Biochemist: Which surface of the target does this nanobody cover? The target is a bacterial gamma-butyrobetaine hydroxylase-like N-terminal domain-containing protein.

Target: MTENNFALFPNSLKKQGDDSLFIDWNDGHQGILGWKHLRGNCPCATCRDERDKPANPFHILKPSELVQPAPTSLVPVGHYAYRIVWNDGHDSGIYTLESLRALCQCQECIAKKTTT

Starting nanobody: QVQLVESGGGSVQAGGSLRLSCAASGNTSSIVRVGWFRQAPGKEREGVAALNTYYGYTYYADSVKGRFTVSLDNAKNTVYLQMNSLKPEDTALYYCAAMVMSRRGDFDYNYKYAYWGQGTQVTVSA

Here is the predicted structure of the unmutated complex.
Amino acid sequence: MTENNFALFPNSLKKQGDDSLFIDWNDGHQGILGWKHLRGNCPCATCRDERDKPANPFHILKPSELVQPAPTSLVPVGHYAYRIVWNDGHDSGIYTLESLRALCQCQECIAKKTTT
Amino acid sequence: QVQLVESGGGSVQAGGSLRLSCAASGNTSSIVRVGWFRQAPGKEREGVAALNTYYGYTYYADSVKGRFTVSLDNAKNTVYLQMNSLKPEDTALYYCAAMVMSRRGDFDYNYKYAYWGQGTQVTVSA
């Protein structure tokens, strides 16, 4: 049964392989989001502040920075977002459905970002 | 486990108003969203309005924004669609539908409009 897609929501979310979140959007878009990409774009204030700092080529990696990001849980929040709990203990990011759509890394979405 | 009954349909002249009701019974605590849909003869069913039952966020199709309002009465387990400034193009069979979310495993969530009413006819004459 096909539903009208007048409001953004996922029909389903699931892990795809070891490295990605798959989202089947209600408008038919097949979204792929890498966990590394999601961790690097965490919306919490601390992560936003770290992204705003100048790059330091002499930065020494902490042990937690040597581990590939992986989720330990995906928790629905109020029917409008998801919280991701990460293997590095980070859990303060709440990803709205709109932000998950904006972070999509499918071939169509990557092509649009490259062309722009 | 959830039954939906629409009411409030009828005939009205353009510019008029109608209020549709969607009364829910059964295990209504499982519902995450209620949507109003409509289907005119020979056309595909389309979404009209929806309401998130947790925070009360509302959503509208562009064709009805500013004219239609969806609301929830928790005490009566009833969702309303107030339709103002009706146009002949609004003529359709109107359905309410209830969306449930199921978790099938770690990181595996599904959303589906699993329960549908039988519909109520709205006819808007020029």

Structural biologist: It covers the target's loop around F6 and F9, strand residues N11 to K15, and the stretch from P71 to Y82. Numbering is sequential along each chain, not an antibody scheme. All structures and effects here are computed, with no experiment behind them.

Biochemist: In the first trial, does F107I reduce the binder's predicted affinity?

Structural biologist: Yes, it seems to fall sharply. In CDR3, F107 rests against the target's K15 and P71 through L74. Isoleucine yields no reliable pose, suggesting that this patch needs a broad ring.

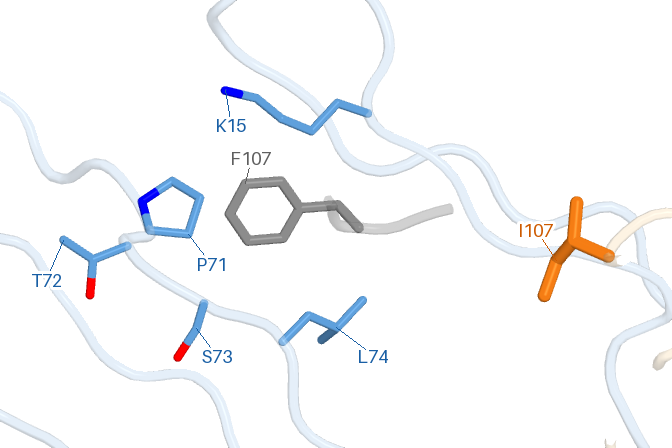
F107I overlaid on the earlier pose, with the old side chain gray, the new one orange, and target K15 and P71 to L74 blue. In every panel, a dashed line is a polar contact in that particular model; some don't hold up in repeat predictions, and the text doesn't count them.

Biochemist: Assume V32L+R33E is introduced in CDR1. Is binding predicted to drop?

Structural biologist: Yes, it is. V32 touches the target's H79 and hydrogen-bonds to it through the backbone, while R33 lies against target F9. The variant's placement is uncertain, so I can't separate added bulk from reversed charge.

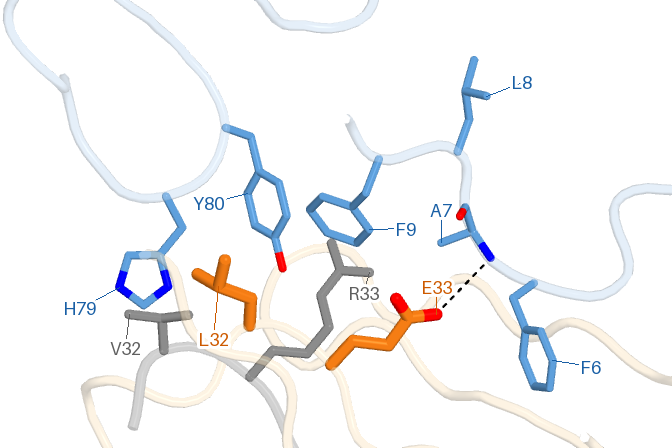
V32L+R33E near target F6 to F9, H79 and Y80.

Biochemist: Is the Y59D+Y109I variant a weaker or stronger partner?

Structural biologist: Stronger, the prediction says, and it becomes the incumbent, our best so far. In CDR2, D59 keeps tyrosine's contacts with target F6 and A7 and adds a hydrogen bond to A7's backbone. In CDR3, I109 gives up a hydrogen bond to target L74's backbone, but keeps its backbone pairing with L13 and nestles among L13, L74, P76 and Y82. The framework also gains contacts with target E3, N5 and F6. Either swap could be responsible.

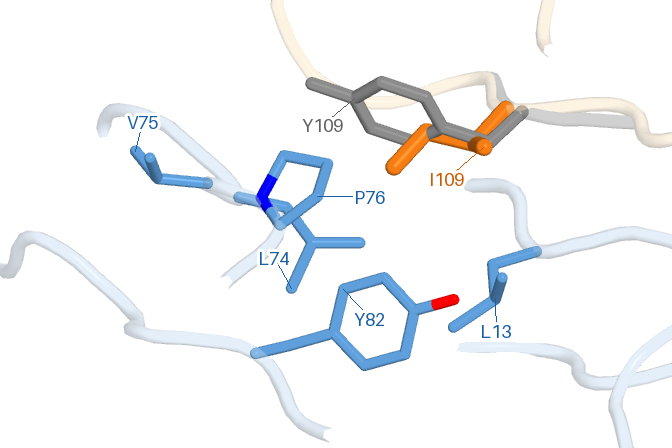
Y109I among target L13, L74, P76 and Y82.

Biochemist: Is Y111T an upgrade over the incumbent?

Structural biologist: No, it's a large predicted downgrade. Y111 in CDR3 lies on target F9 and P10, pairs backbones with N11 and hydrogen-bonds to Y82. Threonine, which gives no trustworthy pose, is probably too short to span them.

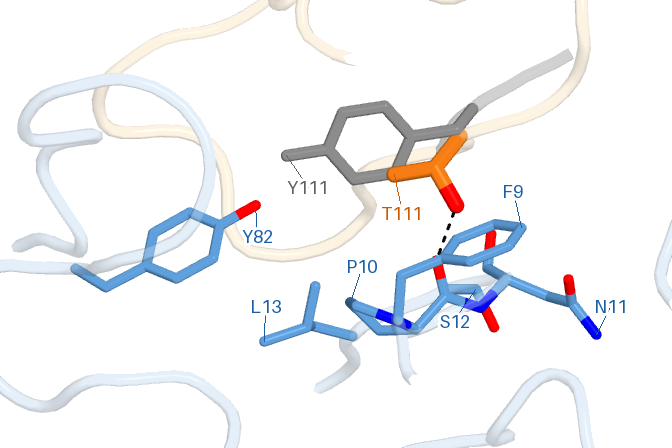
Y111T beside target F9 to L13 and Y82.

Biochemist: Does the I109L variant hold onto the target as well as before?

Structural biologist: No, it's expected to hold less well. Leucine keeps the backbone pairing and still touches target L13, L74 and Y82, but misses P76. Isoleucine's branching apparently fits this hydrophobic patch better.

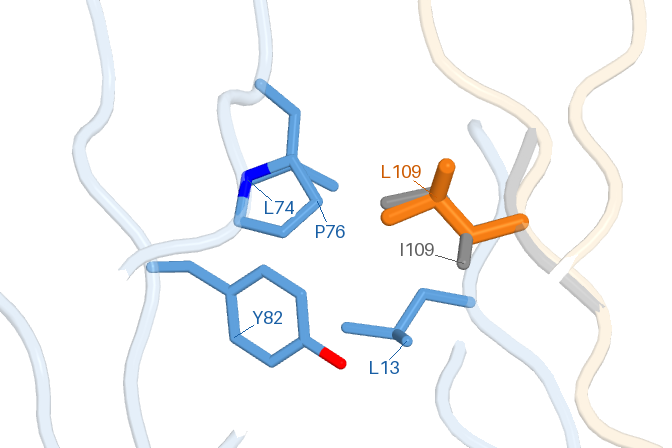
I109L with target L13, L74, P76 and Y82.

Biochemist: Does R33L+D108L reduce affinity?

Structural biologist: Yes, predicted affinity falls steeply. In the incumbent, R33 only grazes target F6 and F9, while CDR3's D108 sits against K14. Removing an acid beside that lysine may hurt, but with paired swaps and no dependable pose, that's a guess.

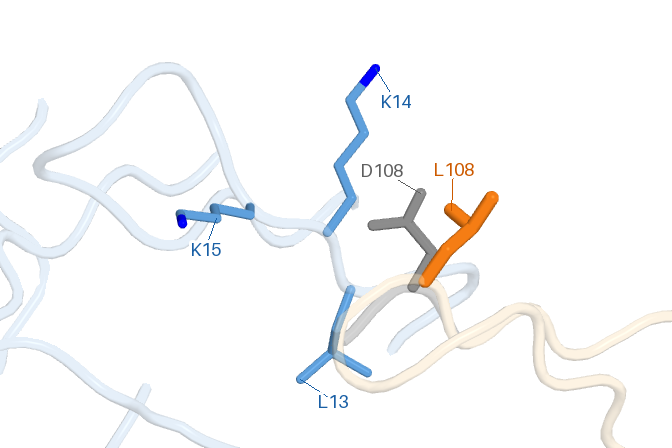
D108L beside target L13, K14 and K15.

Biochemist: Suppose we make Y55L. Is binding predicted to drop?

Structural biologist: No, it's predicted to stay about level, so the incumbent stands. This CDR2 tyrosine touches target G78 and Y80, and leucine keeps Y80. The ring seems dispensable.

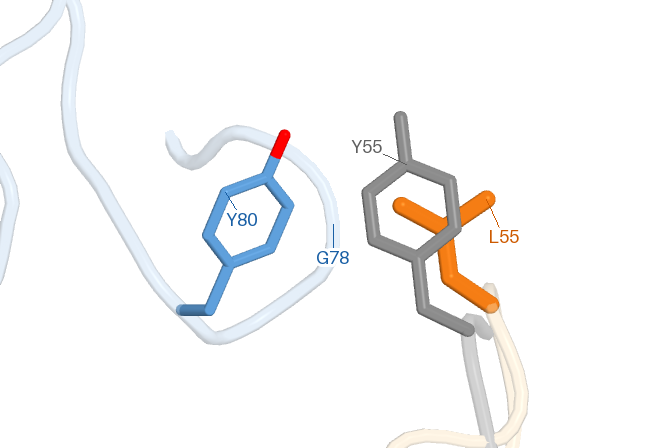
Y55L near target G78 and Y80.

Biochemist: Is the Y113F variant a weaker or stronger partner?

Structural biologist: Apparently neither, as modelled, so we keep tyrosine. Y113 in CDR3 merely brushes target F6, and phenylalanine makes no lasting contact. In this pose there seems little to lose.

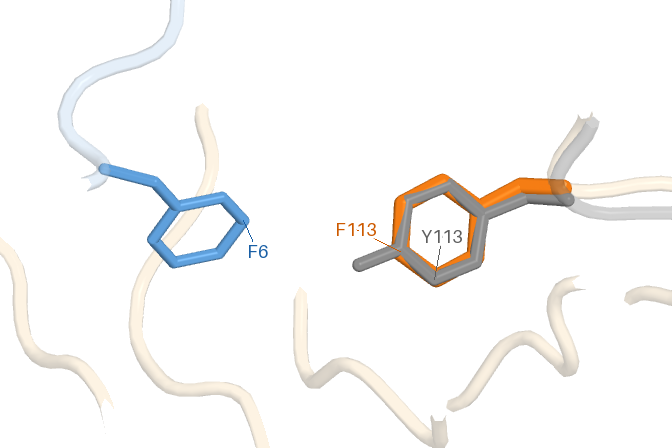
Y113F near target F6.

Biochemist: Is R103F+F107Y, both in CDR3, an upgrade?

Structural biologist: No, it's a computed downgrade. F103 trades arginine's hydrogen bond to target L74's backbone for contact with P76. Y107 keeps the ring's packing and adds hydrogen bonds to the backbone of P71 and T72, while binder N52 loses one to target H79. The new bonds don't guarantee a gain, and neither swap can be singled out.

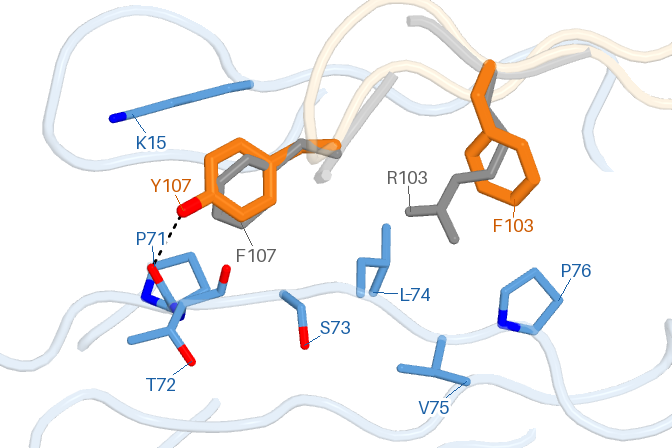
R103F+F107Y against target K15 and P71 to P76.

Biochemist: Does the N110E variant hold on as well as before?

Structural biologist: Yes, and it's predicted to hold even better, making it the incumbent. N110 in CDR3 hardly reaches target N11 and S12. Longer and negatively charged, glutamate rests on S12 and forms a salt bridge with K14, which plausibly explains the gain. Elsewhere, binder R33 pairs with target E3, though binder F37 loses its contacts.

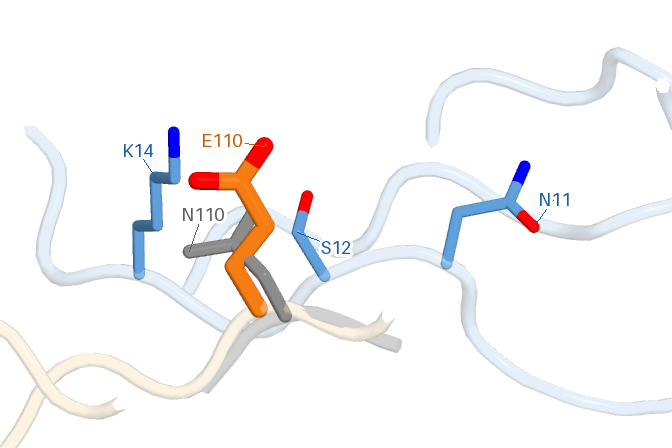
N110E with target N11, S12 and K14.

Biochemist: Does D59L+Y111I reduce affinity?

Structural biologist: Yes, modelled affinity drops heavily. Leucine can't make D59's side-chain hydrogen bond to target A7, and isoleucine lacks Y111's ring and the hydroxyl for bonding to Y82. No convincing pose emerges, and either loss might suffice.

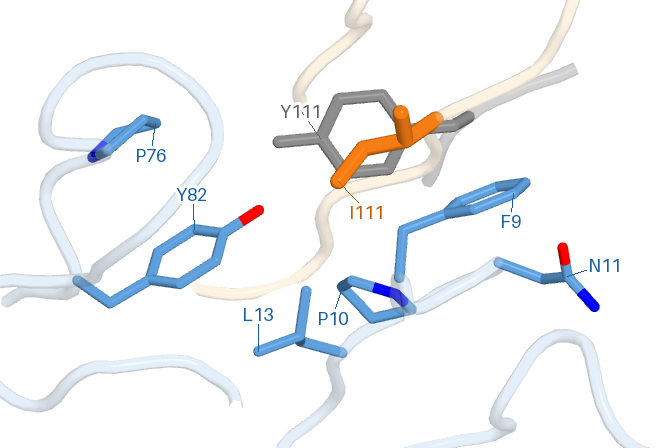
Y111I amid target F9, P10, N11 and Y82.

Biochemist: Assume N52Y is introduced in CDR2. Is binding predicted to drop?

Structural biologist: No, it's predicted to rise greatly, and this becomes the incumbent. Asparagine touches only target H79, whereas tyrosine reaches both H79 and F9, probably filling space between their rings. Framework F37 also regains target F6, and E46 and A61 engage N5.

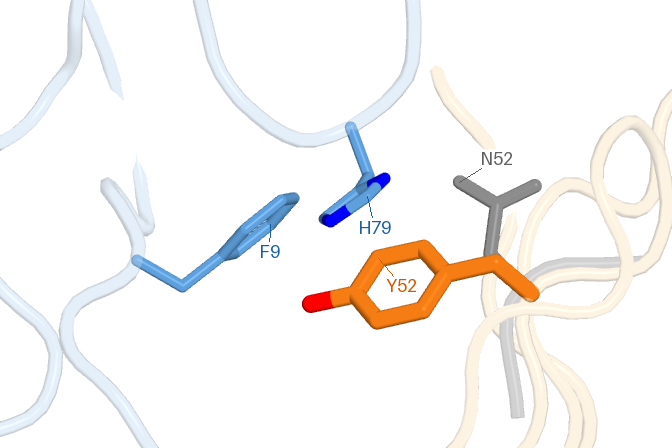
N52Y with target F9 and H79.

Biochemist: Is the Y111W variant a weaker or stronger partner?

Structural biologist: Weaker, by prediction. Tryptophan preserves the hydrogen bonds to target N11 and Y82 and the contact with F9. It reaches P76 but no longer packs against P10, N11 or Y82, so the larger ring seems a poorer fit.

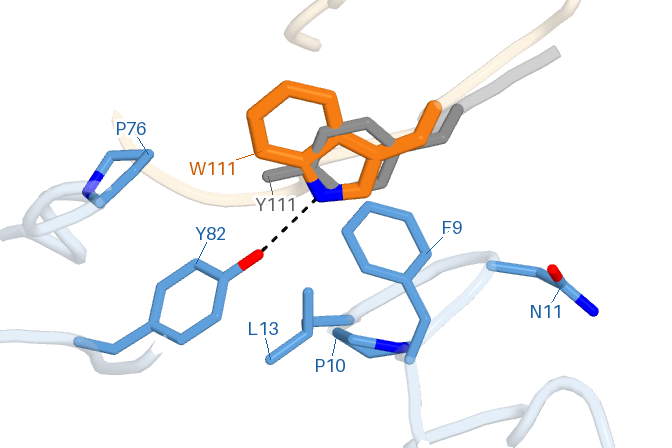
Y111W among target F9, P10, N11, P76 and Y82.

Biochemist: Is the reversion D59Y an upgrade?

Structural biologist: No, it's a major downgrade in the predictions. Tyrosine still touches target A7, but loses the hydrogen bond and the contact with F6. Framework contacts with N5 and F6 go too. With the swap isolated, aspartate clearly matters in this model, perhaps by letting the target's loop settle against the framework.

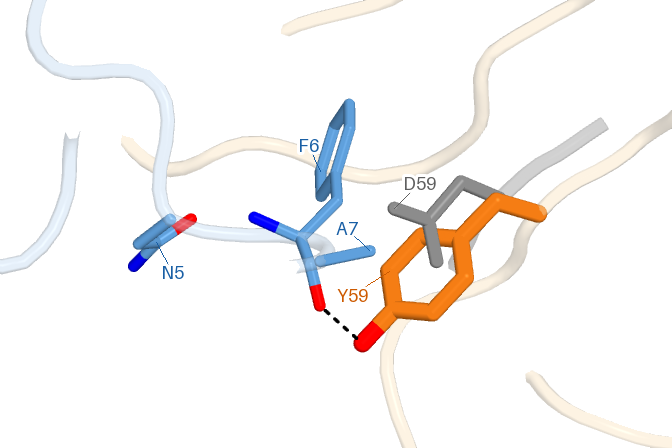
D59Y beside target N5, F6 and A7.

Biochemist: Does the D59N+Y113F variant hold on as well as before?

Structural biologist: No, it's expected to hold far less well. N59 only skims target N5 to A7, without the hydrogen bond. Y113 by now hydrogen-bonds to target E3, which phenylalanine can't do, so that swap's earlier neutrality may not carry over. Both could contribute.

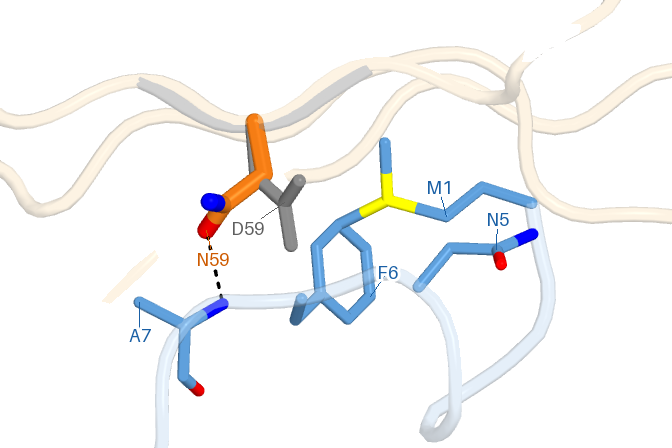
D59N near target M1, N5, F6 and A7, with the old binder overlaid on the new pose.

Biochemist: Which design comes out best overall?

Structural biologist: The one carrying N52Y+Y59D+Y109I+N110E. It's predicted to bind far better than the start, with a confidently modelled interface.

Final nanobody: QVQLVESGGGSVQAGGSLRLSCAASGNTSSIVRVGWFRQAPGKEREGVAALYTYYGYTDYADSVKGRFTVSLDNAKNTVYLQMNSLKPEDTALYYCAAMVMSRRGDFDIEYKYAYWGQGTQVTVSA

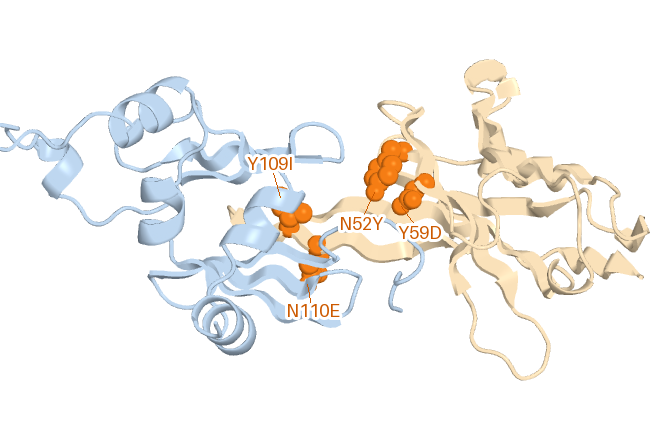
The final complex, with the target pale blue, the binder pale orange and the changed side chains as orange spheres.

Biochemist: So what does this target want from a binder?

Structural biologist: In CDR3, the predictions favor phenylalanine at 107 against target K15 and P71, isoleucine at 109 in the patch between L13 and P76, glutamate at 110 facing K14, and tyrosine at 111 spanning F9 to Y82. The backbones of 109 and 111 pair with the target's strand. In CDR2, they favor tyrosine at 52 against F9 and H79, and aspartate at 59 bonding to A7's backbone, while 55 tolerates leucine.

They disfavor trading the rings at 107 or 111 for small branched side chains, tryptophan at 111, leucine at 109 and tyrosine at 59. Keeping binder V32, R33, R103 and D108 looks prudent, though that evidence comes only from paired swaps.